Interviewer: This site on the target, antibiotic biosynthesis monooxygenase, mixes greasy side chains with positive charges, and a binder has to accommodate both. Ours is a 92-residue minibinder.

The target: MATVINRLTVTGDAEEFERILGKITEYMSAQPGFLGHTLYRSRRNPKVYVEIAHWASAEQHRAAMQGDGFRSQVKLLGAHAVPEPDVFVEVESSGRHADGDSGKAESQGGPVAEPVTR

The starting binder: GRRFARLTLIVQNPDGTERTQEFRNTPLEPIEELREAKTLDEALDIVIDIVFGDDPVPPPARPVALSPPEVIGRFKSGDRTYFLVVQIFEEN

Modelled complex:
């Protein structure tokens, strides 16, 4: 499993940024290995966004980035925002699965809500 | 020591204002490909590989510039001009 976190700073038109990002999301959500994403906007600086995406593997994410649906839109995005992507591995997780696993003791699937990211 | 590049994109608007974006340190190989790009589209494909690639160059403790900044690409697209500027460094 691979977690992709992309900090995006809007430098141009925010409406165009959101439109183009929506097209990238539409493309990515149809790709093999895409598990979901969530997009956040900073309360302190509304020009700053963070996207968190989950992929079944780093290889599938890498393959998705080779498609024209990603590359063509990222070229357009560059006029409006600066992306700073990176791929992360989980170091530690707490919260619902840390509740002693009592919620779904016969199943390891726990009550974890799936954040959806690119 | 190991050499690396620092790439900068400068976008010059028709009103004379500029936007500057400095990218993370990169190996020299993508820079050599970038020198040969003939269109903005080709250049941006290489820049995408630099930004989204899996091969980051860790920031060195004491980089030493081996050259002044050099413009390696100049492209017009619409009413904007795009400059690609490179400076070569060595890890000391």
């Amino acid at each position: 499993m691979a977690t992709v976190i992309n900090r995006l700073t809007v430098t141009g038109d925010a409406e165009e940024f959101e439109r183009i990002l929506g097209k990238i999301t539409e493309y990515m959500s149809a790709q093999p290995g895409f598990l979901g994403h969530t997009l956040y906007r900073s309360r302190r600086n509304p020009k700053v966004y963070v996207e968190i995406a989950h992929w079944a593997s780093a290889e599938q994410h890498r393959a998705a980035m080779q498609g024209d649906g990603f590359r063509s839109q990222v070229k357009l995005l560059g006029a409006h925002a600066v992306p700073e992507p990176d791929v992360f591995v989980e170091v530690e997780s707490s919260g619902r699965h840390a509740d002693g696993d009592s919620g779904k003791a016969e199943s390891q699937g726990g009550p974890v809500a799936e954040p959806v990211t690119r | 020591g190991r050499r690396f590049a620092r790439l900068t994109l400068i976008v010059q608007n028709p009103d004379g204002t500029e936007r500057t974006q400095e990218f993370r340190n990169t190996p020299l190989e993508p820079i050599e490909e970038l020198r040969e790009a003939k269109t903005l589209d080709e250049a941006l494909d290489i820049v995408i590989d630099i930004v989204f690639g899996d091969d980051p160059v860790p920031p060195p403790a004491r980089p030493v510039a081996l050259s002044p900044p050099e413009v390696i690409g100049r492209f017009k697209s619409g009413d904007r001009t795009y400059f690609l500027v490179v400076q070569i460094f060595e890890e000391n």

How do they meet?

Designer: Mainly through the binder's second helix, with its second strand alongside. Nothing here is measured: every structure and every effect comes from computational prediction.

Interviewer: The first round is D41I, in the binder's second helix. Does it help or hurt?

Designer: It is predicted to hurt. D41 forms a salt bridge with the target's K75, whereas isoleucine only rests against that lysine. Nonpolar contact seems a poor substitute for the charge pair.

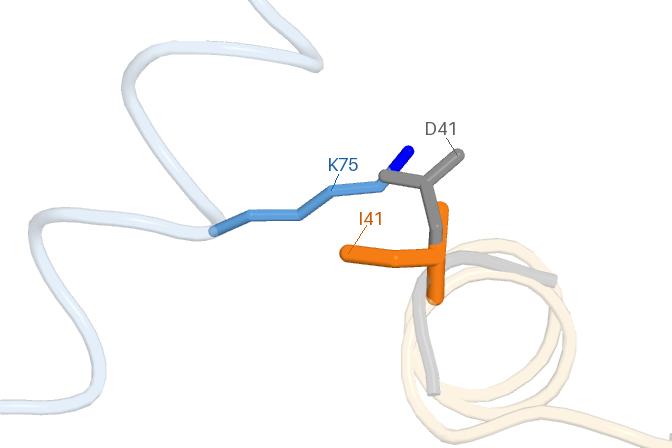
D41I beside the target's K75, with the old side chain gray, the new one orange and target residues blue. The close-ups each come from a single predicted structure, whose polar contacts are dashed; the text goes by what most predictions agree on, which may be fewer bonds.

Interviewer: Does R80Q, in the binder's fifth strand, leave binding intact?

Designer: Yes, essentially untouched in the prediction. Neither side chain makes lasting contact with the target, although the binder's R19 slips off the target's T11. We keep the starting design.

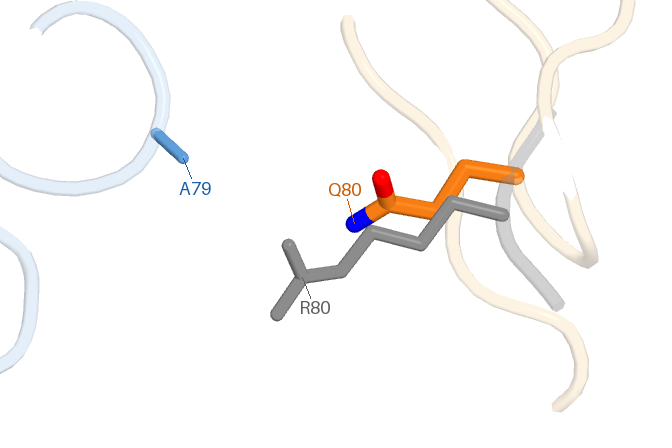
R80Q near the target's A79.

Interviewer: Weaker or stronger with R19L/D41Y?

Designer: Weaker, as modelled. On the second strand, leucine still touches the target's T11 but lacks arginine's hydrogen bond to the G78 backbone. Tyrosine trades the salt bridge with the target's K75 for a hydrogen bond and packing. Either swap could be responsible.

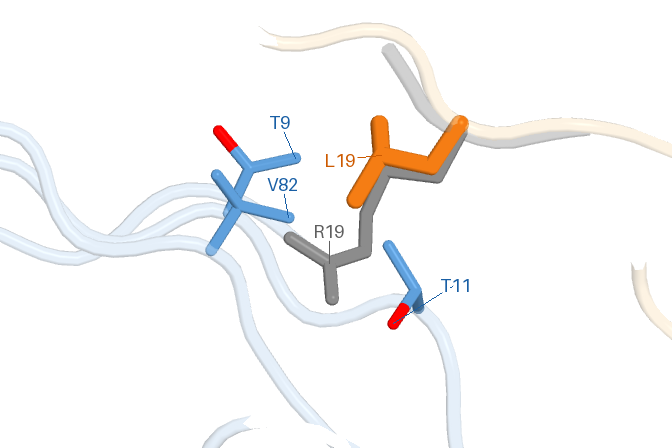
R19L with the target's T9, T11 and V82, the old binder laid onto the new pose.

Interviewer: With D49Q, in the second helix, does the binder hold on any differently?

Designer: Yes, its predicted grip loosens. D49 pairs with the target's R71, while neutral glutamine only grazes it, suggesting that the charge matters.

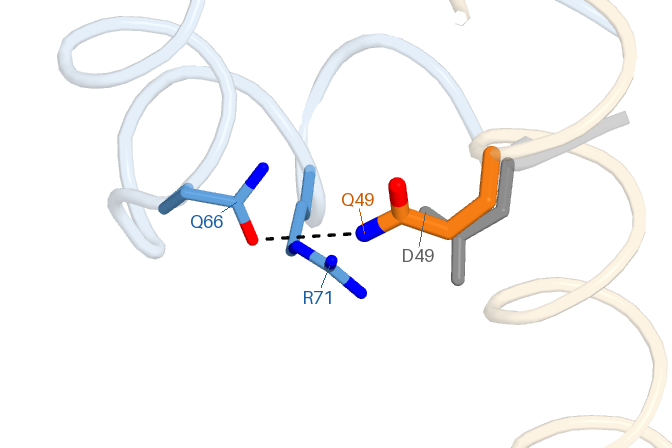
D49Q with the target's Q66 and R71.

Interviewer: Does Q21H, on the second strand, give the target a stronger partner than the current lead?

Designer: No, an equivalent one by prediction. Histidine keeps glutamine's contact with the target's V82, reaches T11 and hydrogen-bonds to the G78 backbone. The binder's R19 also bonds to the T11 backbone. These additions don't explain the unchanged result, and the swap is left behind.

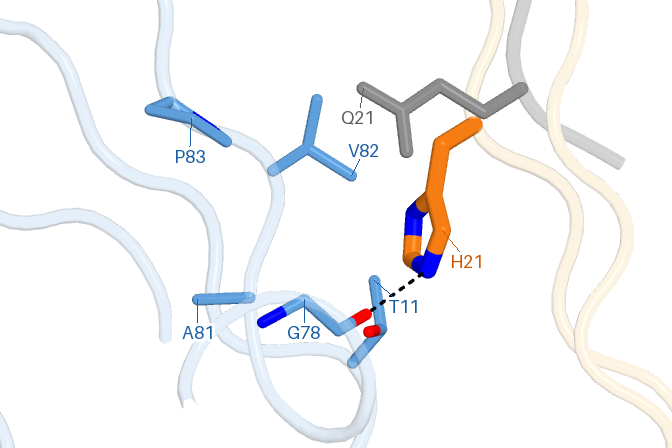
Q21H among the target's T11, G78 and V82.

Interviewer: What should D45R do to complex formation?

Designer: It is predicted to disfavor it heavily. D45, in the second helix, forms salt bridges with the target's R71 and K75, plus a backbone hydrogen bond with R71. The variant has no reliable docking position, plausibly because arginine brings positive charge between those positive neighbors.

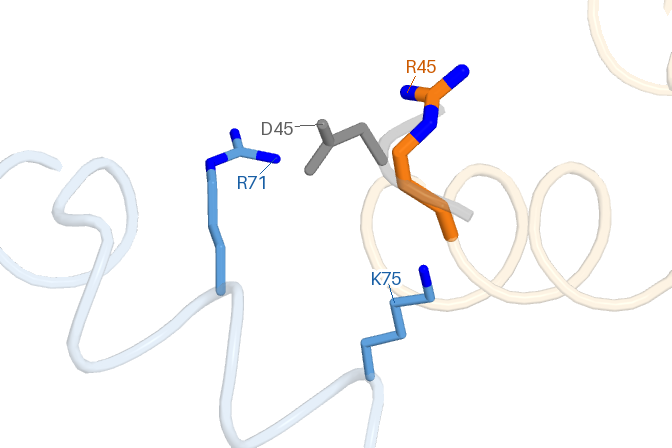
D45R with the target's R71 and K75.

Interviewer: Does I48F/R80K help or hurt?

Designer: It hurts badly in the prediction, leaving the binder's placement uncertain. I48, in the second helix, nestles against the target's R71, V74 and K75, where a phenyl ring may be too bulky. The binder's R80 has no stable contact to lose, so I suspect I48F, though it isn't isolated.

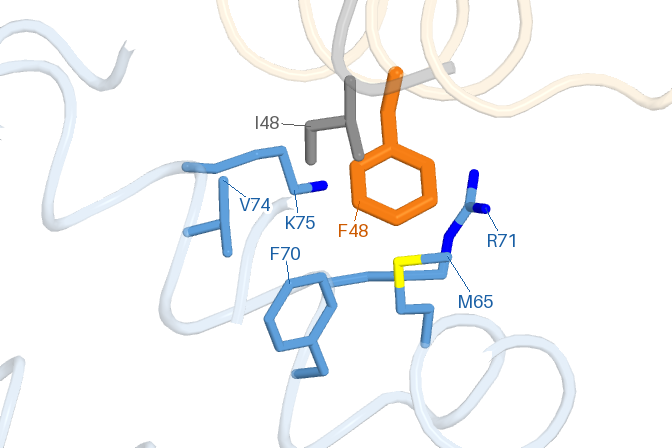
I48F with the target's R71, V74 and K75.

Interviewer: Does binding survive R24H/F52D intact?

Designer: No, predicted binding is severely impaired, and no trustworthy arrangement emerges. The binder's loop residue R24 only brushes the target's P85, but F52, in the second helix, sits among the target's M65, F70, V74, P83 and P85. Burying a carboxylate there is the likelier problem.

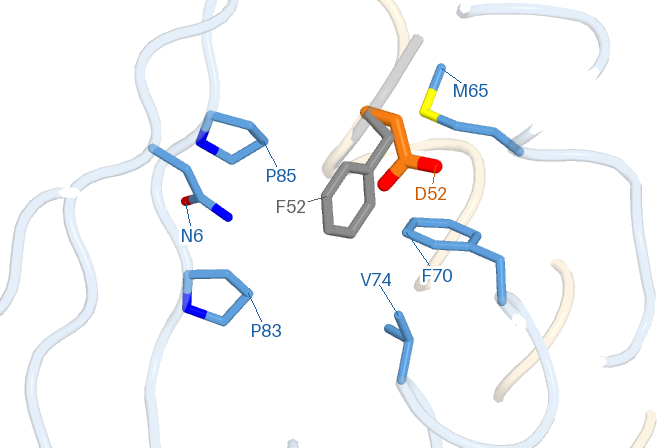
F52D with the target's M65, F70, V74, P83 and P85, the variant laid onto the earlier design's pose.

Interviewer: Is the binder weaker or stronger with R19H/D49T?

Designer: Predicted to be weaker. Histidine stays against the target's T11 without bonding to the G78 backbone, and threonine reduces the salt bridge with the target's R71 to a hydrogen bond. That fits the D49Q result, but the effects can't be separated.

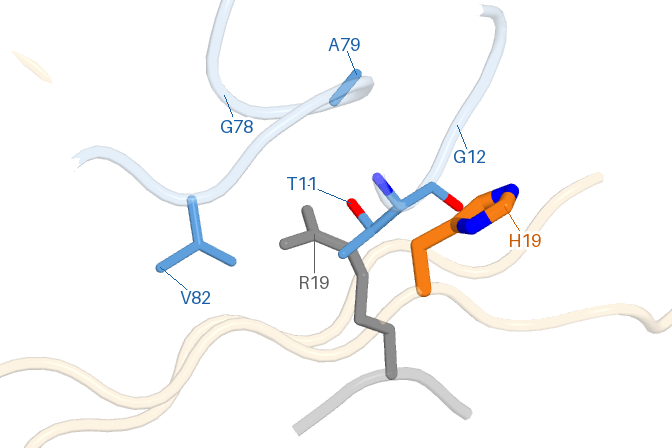
R19H with the target's T11, G78 and V82.

Interviewer: Does Q21L change its hold?

Designer: Yes, it is expected to hold less well. Leucine lies against the target's V82 just as glutamine does, so the contacts offer no explanation. Since histidine is tolerated, this position may prefer some polarity.

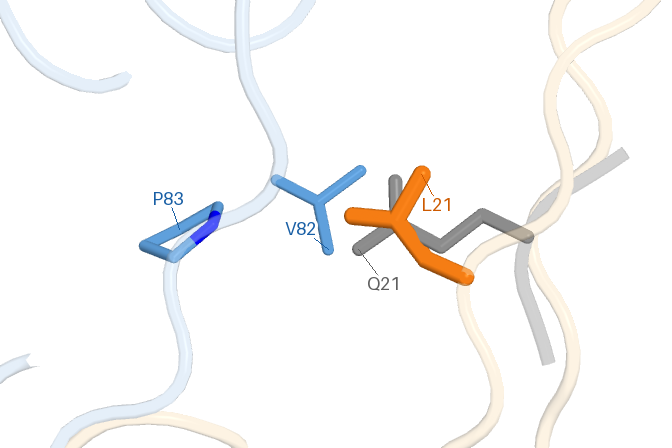
Q21L beside the target's V82 and P83.

Interviewer: Does R19Y/I48W make a stronger partner?

Designer: No, a much weaker one by prediction, with no dependable bound structure. The pair replaces the arginine that meets the target's T11 and G78 and the isoleucine next to its V74. A large ring at binder position 48 may again cause crowding, though tyrosine could contribute.

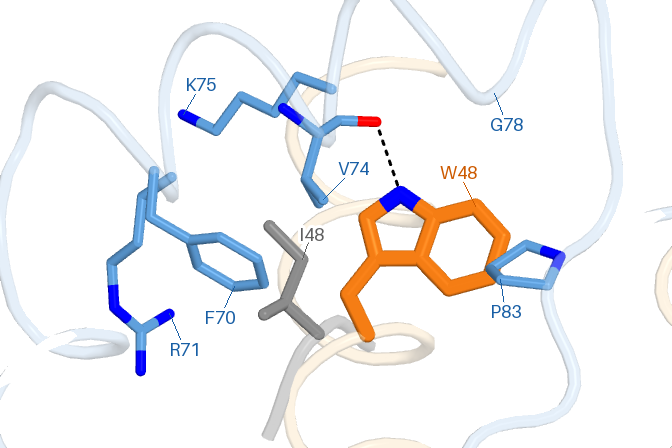
I48W with the target's R71, V74 and K75.

Interviewer: How does D45Q/D54M affect complex formation?

Designer: It is predicted to be strongly disfavored, and the new contacts are too uncertain to read. D45 pairs with the target's R71 and K75, and D54, in a binder loop, with the target's R62. Neutralizing both acids probably removes too much attraction.

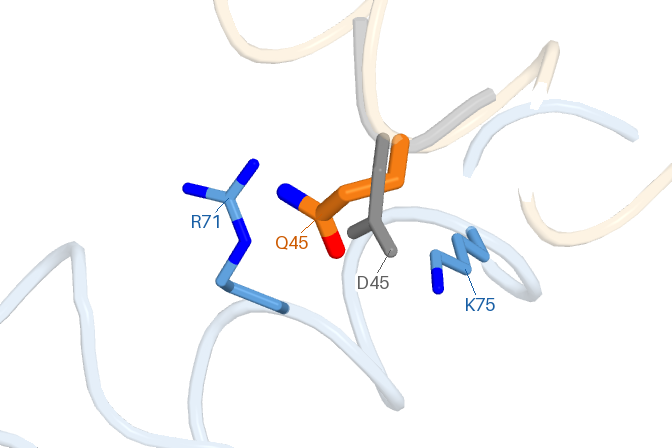
D45Q with the target's R71 and K75, the variant laid onto the earlier design's pose.

Interviewer: And R24M/F52Y, help or hurt?

Designer: It is predicted to help, and becomes the current lead. Methionine gives up arginine's faint touch on the target's P85, while tyrosine keeps phenylalanine's hydrophobic neighbors. The binder's second strand also gains contacts: R19 settles against the target's G78 and V82, and Q21 hydrogen-bonds to the P83 backbone. That snugger fit may be the reason, but neither swap can be credited alone.

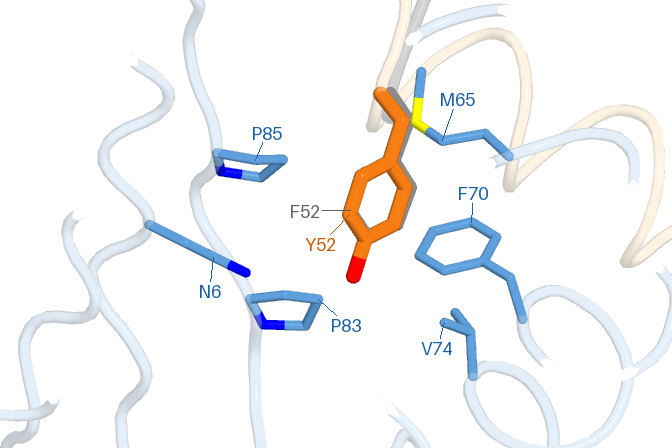
F52Y among the target's M65, F70, V74, P83 and P85.

Interviewer: On that lead, does Q21Y/D54L leave binding intact?

Designer: No, predicted binding falls sharply. Tyrosine stays by the target's V82 but bonds to the backbone of G78 instead of P83. Leucine touches the target's P85 and V87, forfeiting the R62 salt bridge. The binder's R19 also shifts from G78 and V82 toward T11 and A79. Both the lost charge pair and the rearrangement could matter.

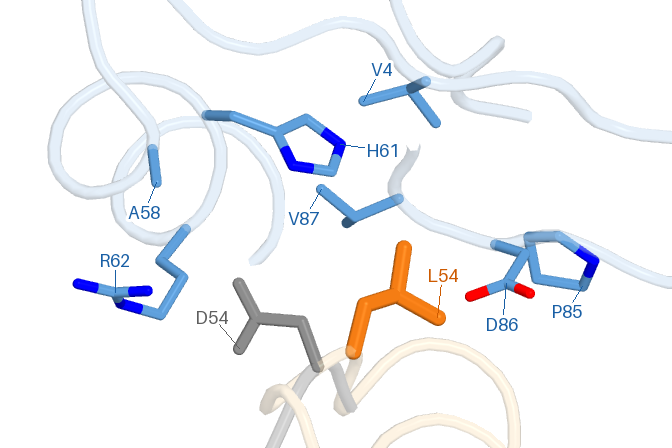
D54L with the target's R62, P85 and V87.

Interviewer: Weaker or stronger with R19T?

Designer: Stronger, as modelled, so it joins the current lead. Arginine bonds to the target's G78 and A81 backbones and leans on G78 and V82. Threonine instead sits against the target's T11, hydrogen-bonding to it and to the A79 backbone, while the binder's own V11 gains contact with A79. A short polar side chain may let these surfaces close up.

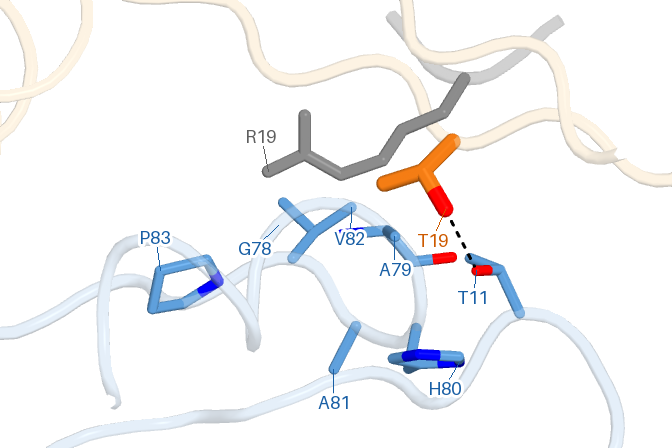
R19T with the target's T11, G78, A79 and V82.

Interviewer: With V11R/N25P, does the binder hold on differently?

Designer: Yes, it loses some hold in the prediction. On the first strand, arginine keeps valine's contact with the target's A79 and adds packing and a backbone hydrogen bond at G78. However, the binder's T19 loses its bond to the target's T11, and the binder's R80 leaves A79. Arginine may be disturbing its neighbors, or proline may strain the loop, although position 25 has no lasting target contact either way.

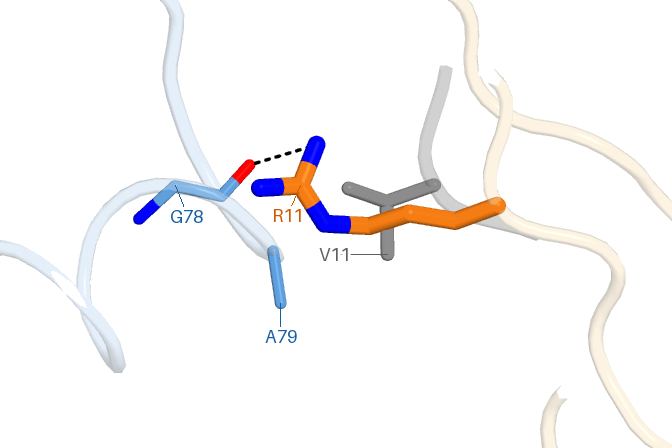
V11R beside the target's G78 and A79.

Interviewer: Does D41G/I48T offer a stronger partner than the current lead?

Designer: No, a far weaker one is predicted, with no convincing placement. Glycine cannot form D41's salt bridge with the target's K75 and may loosen the helix. Threonine offers less nonpolar surface than I48 to the target's R71, V74 and K75. Both could contribute.

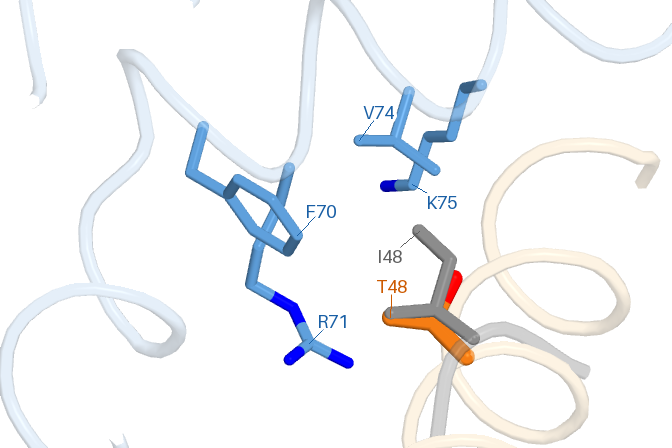
I48T with the target's R71, V74 and K75, the variant laid onto the earlier design's pose.

Interviewer: Which design comes out best overall?

Designer: The one carrying R19T/R24M/F52Y. It is predicted to bind far better than the starting design, with a confidently modelled interface.

Its sequence: GRRFARLTLIVQNPDGTETTQEFMNTPLEPIEELREAKTLDEALDIVIDIVYGDDPVPPPARPVALSPPEVIGRFKSGDRTYFLVVQIFEEN

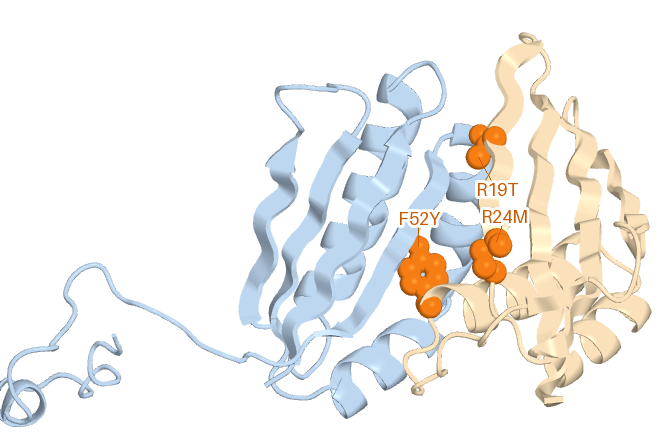
The whole final complex, with the target pale blue, the binder pale orange and the side chains that differ from the start as orange spheres.

Interviewer: So what does this target want from a binder?

Designer: The predictions favor acids facing its positive charges: the binder's D41 at the target's K75, D45 at R71 and K75, D49 at R71, and D54 at R62. The case for D54 is less direct, since it changes only alongside other swaps.

Between those charges, they favor hydrophobic residues that fit: isoleucine at binder position 48 against the target's V74, and an aromatic ring at 52 in the patch formed by the target's M65, F70, V74, P83 and P85. The binder's L44 and V51 add contact with K75 and P85, respectively, though neither is varied.

Along the binder's strands, they favor a small hydrogen-bonding threonine at 19, a polar residue such as glutamine at 21, and keeping valine at 11. They argue against neutralizing or reversing the acids and, on the evidence of paired swaps, against charge at 52 and bulky or polar replacements at 48. Extra contacts alone do not guarantee better predicted binding.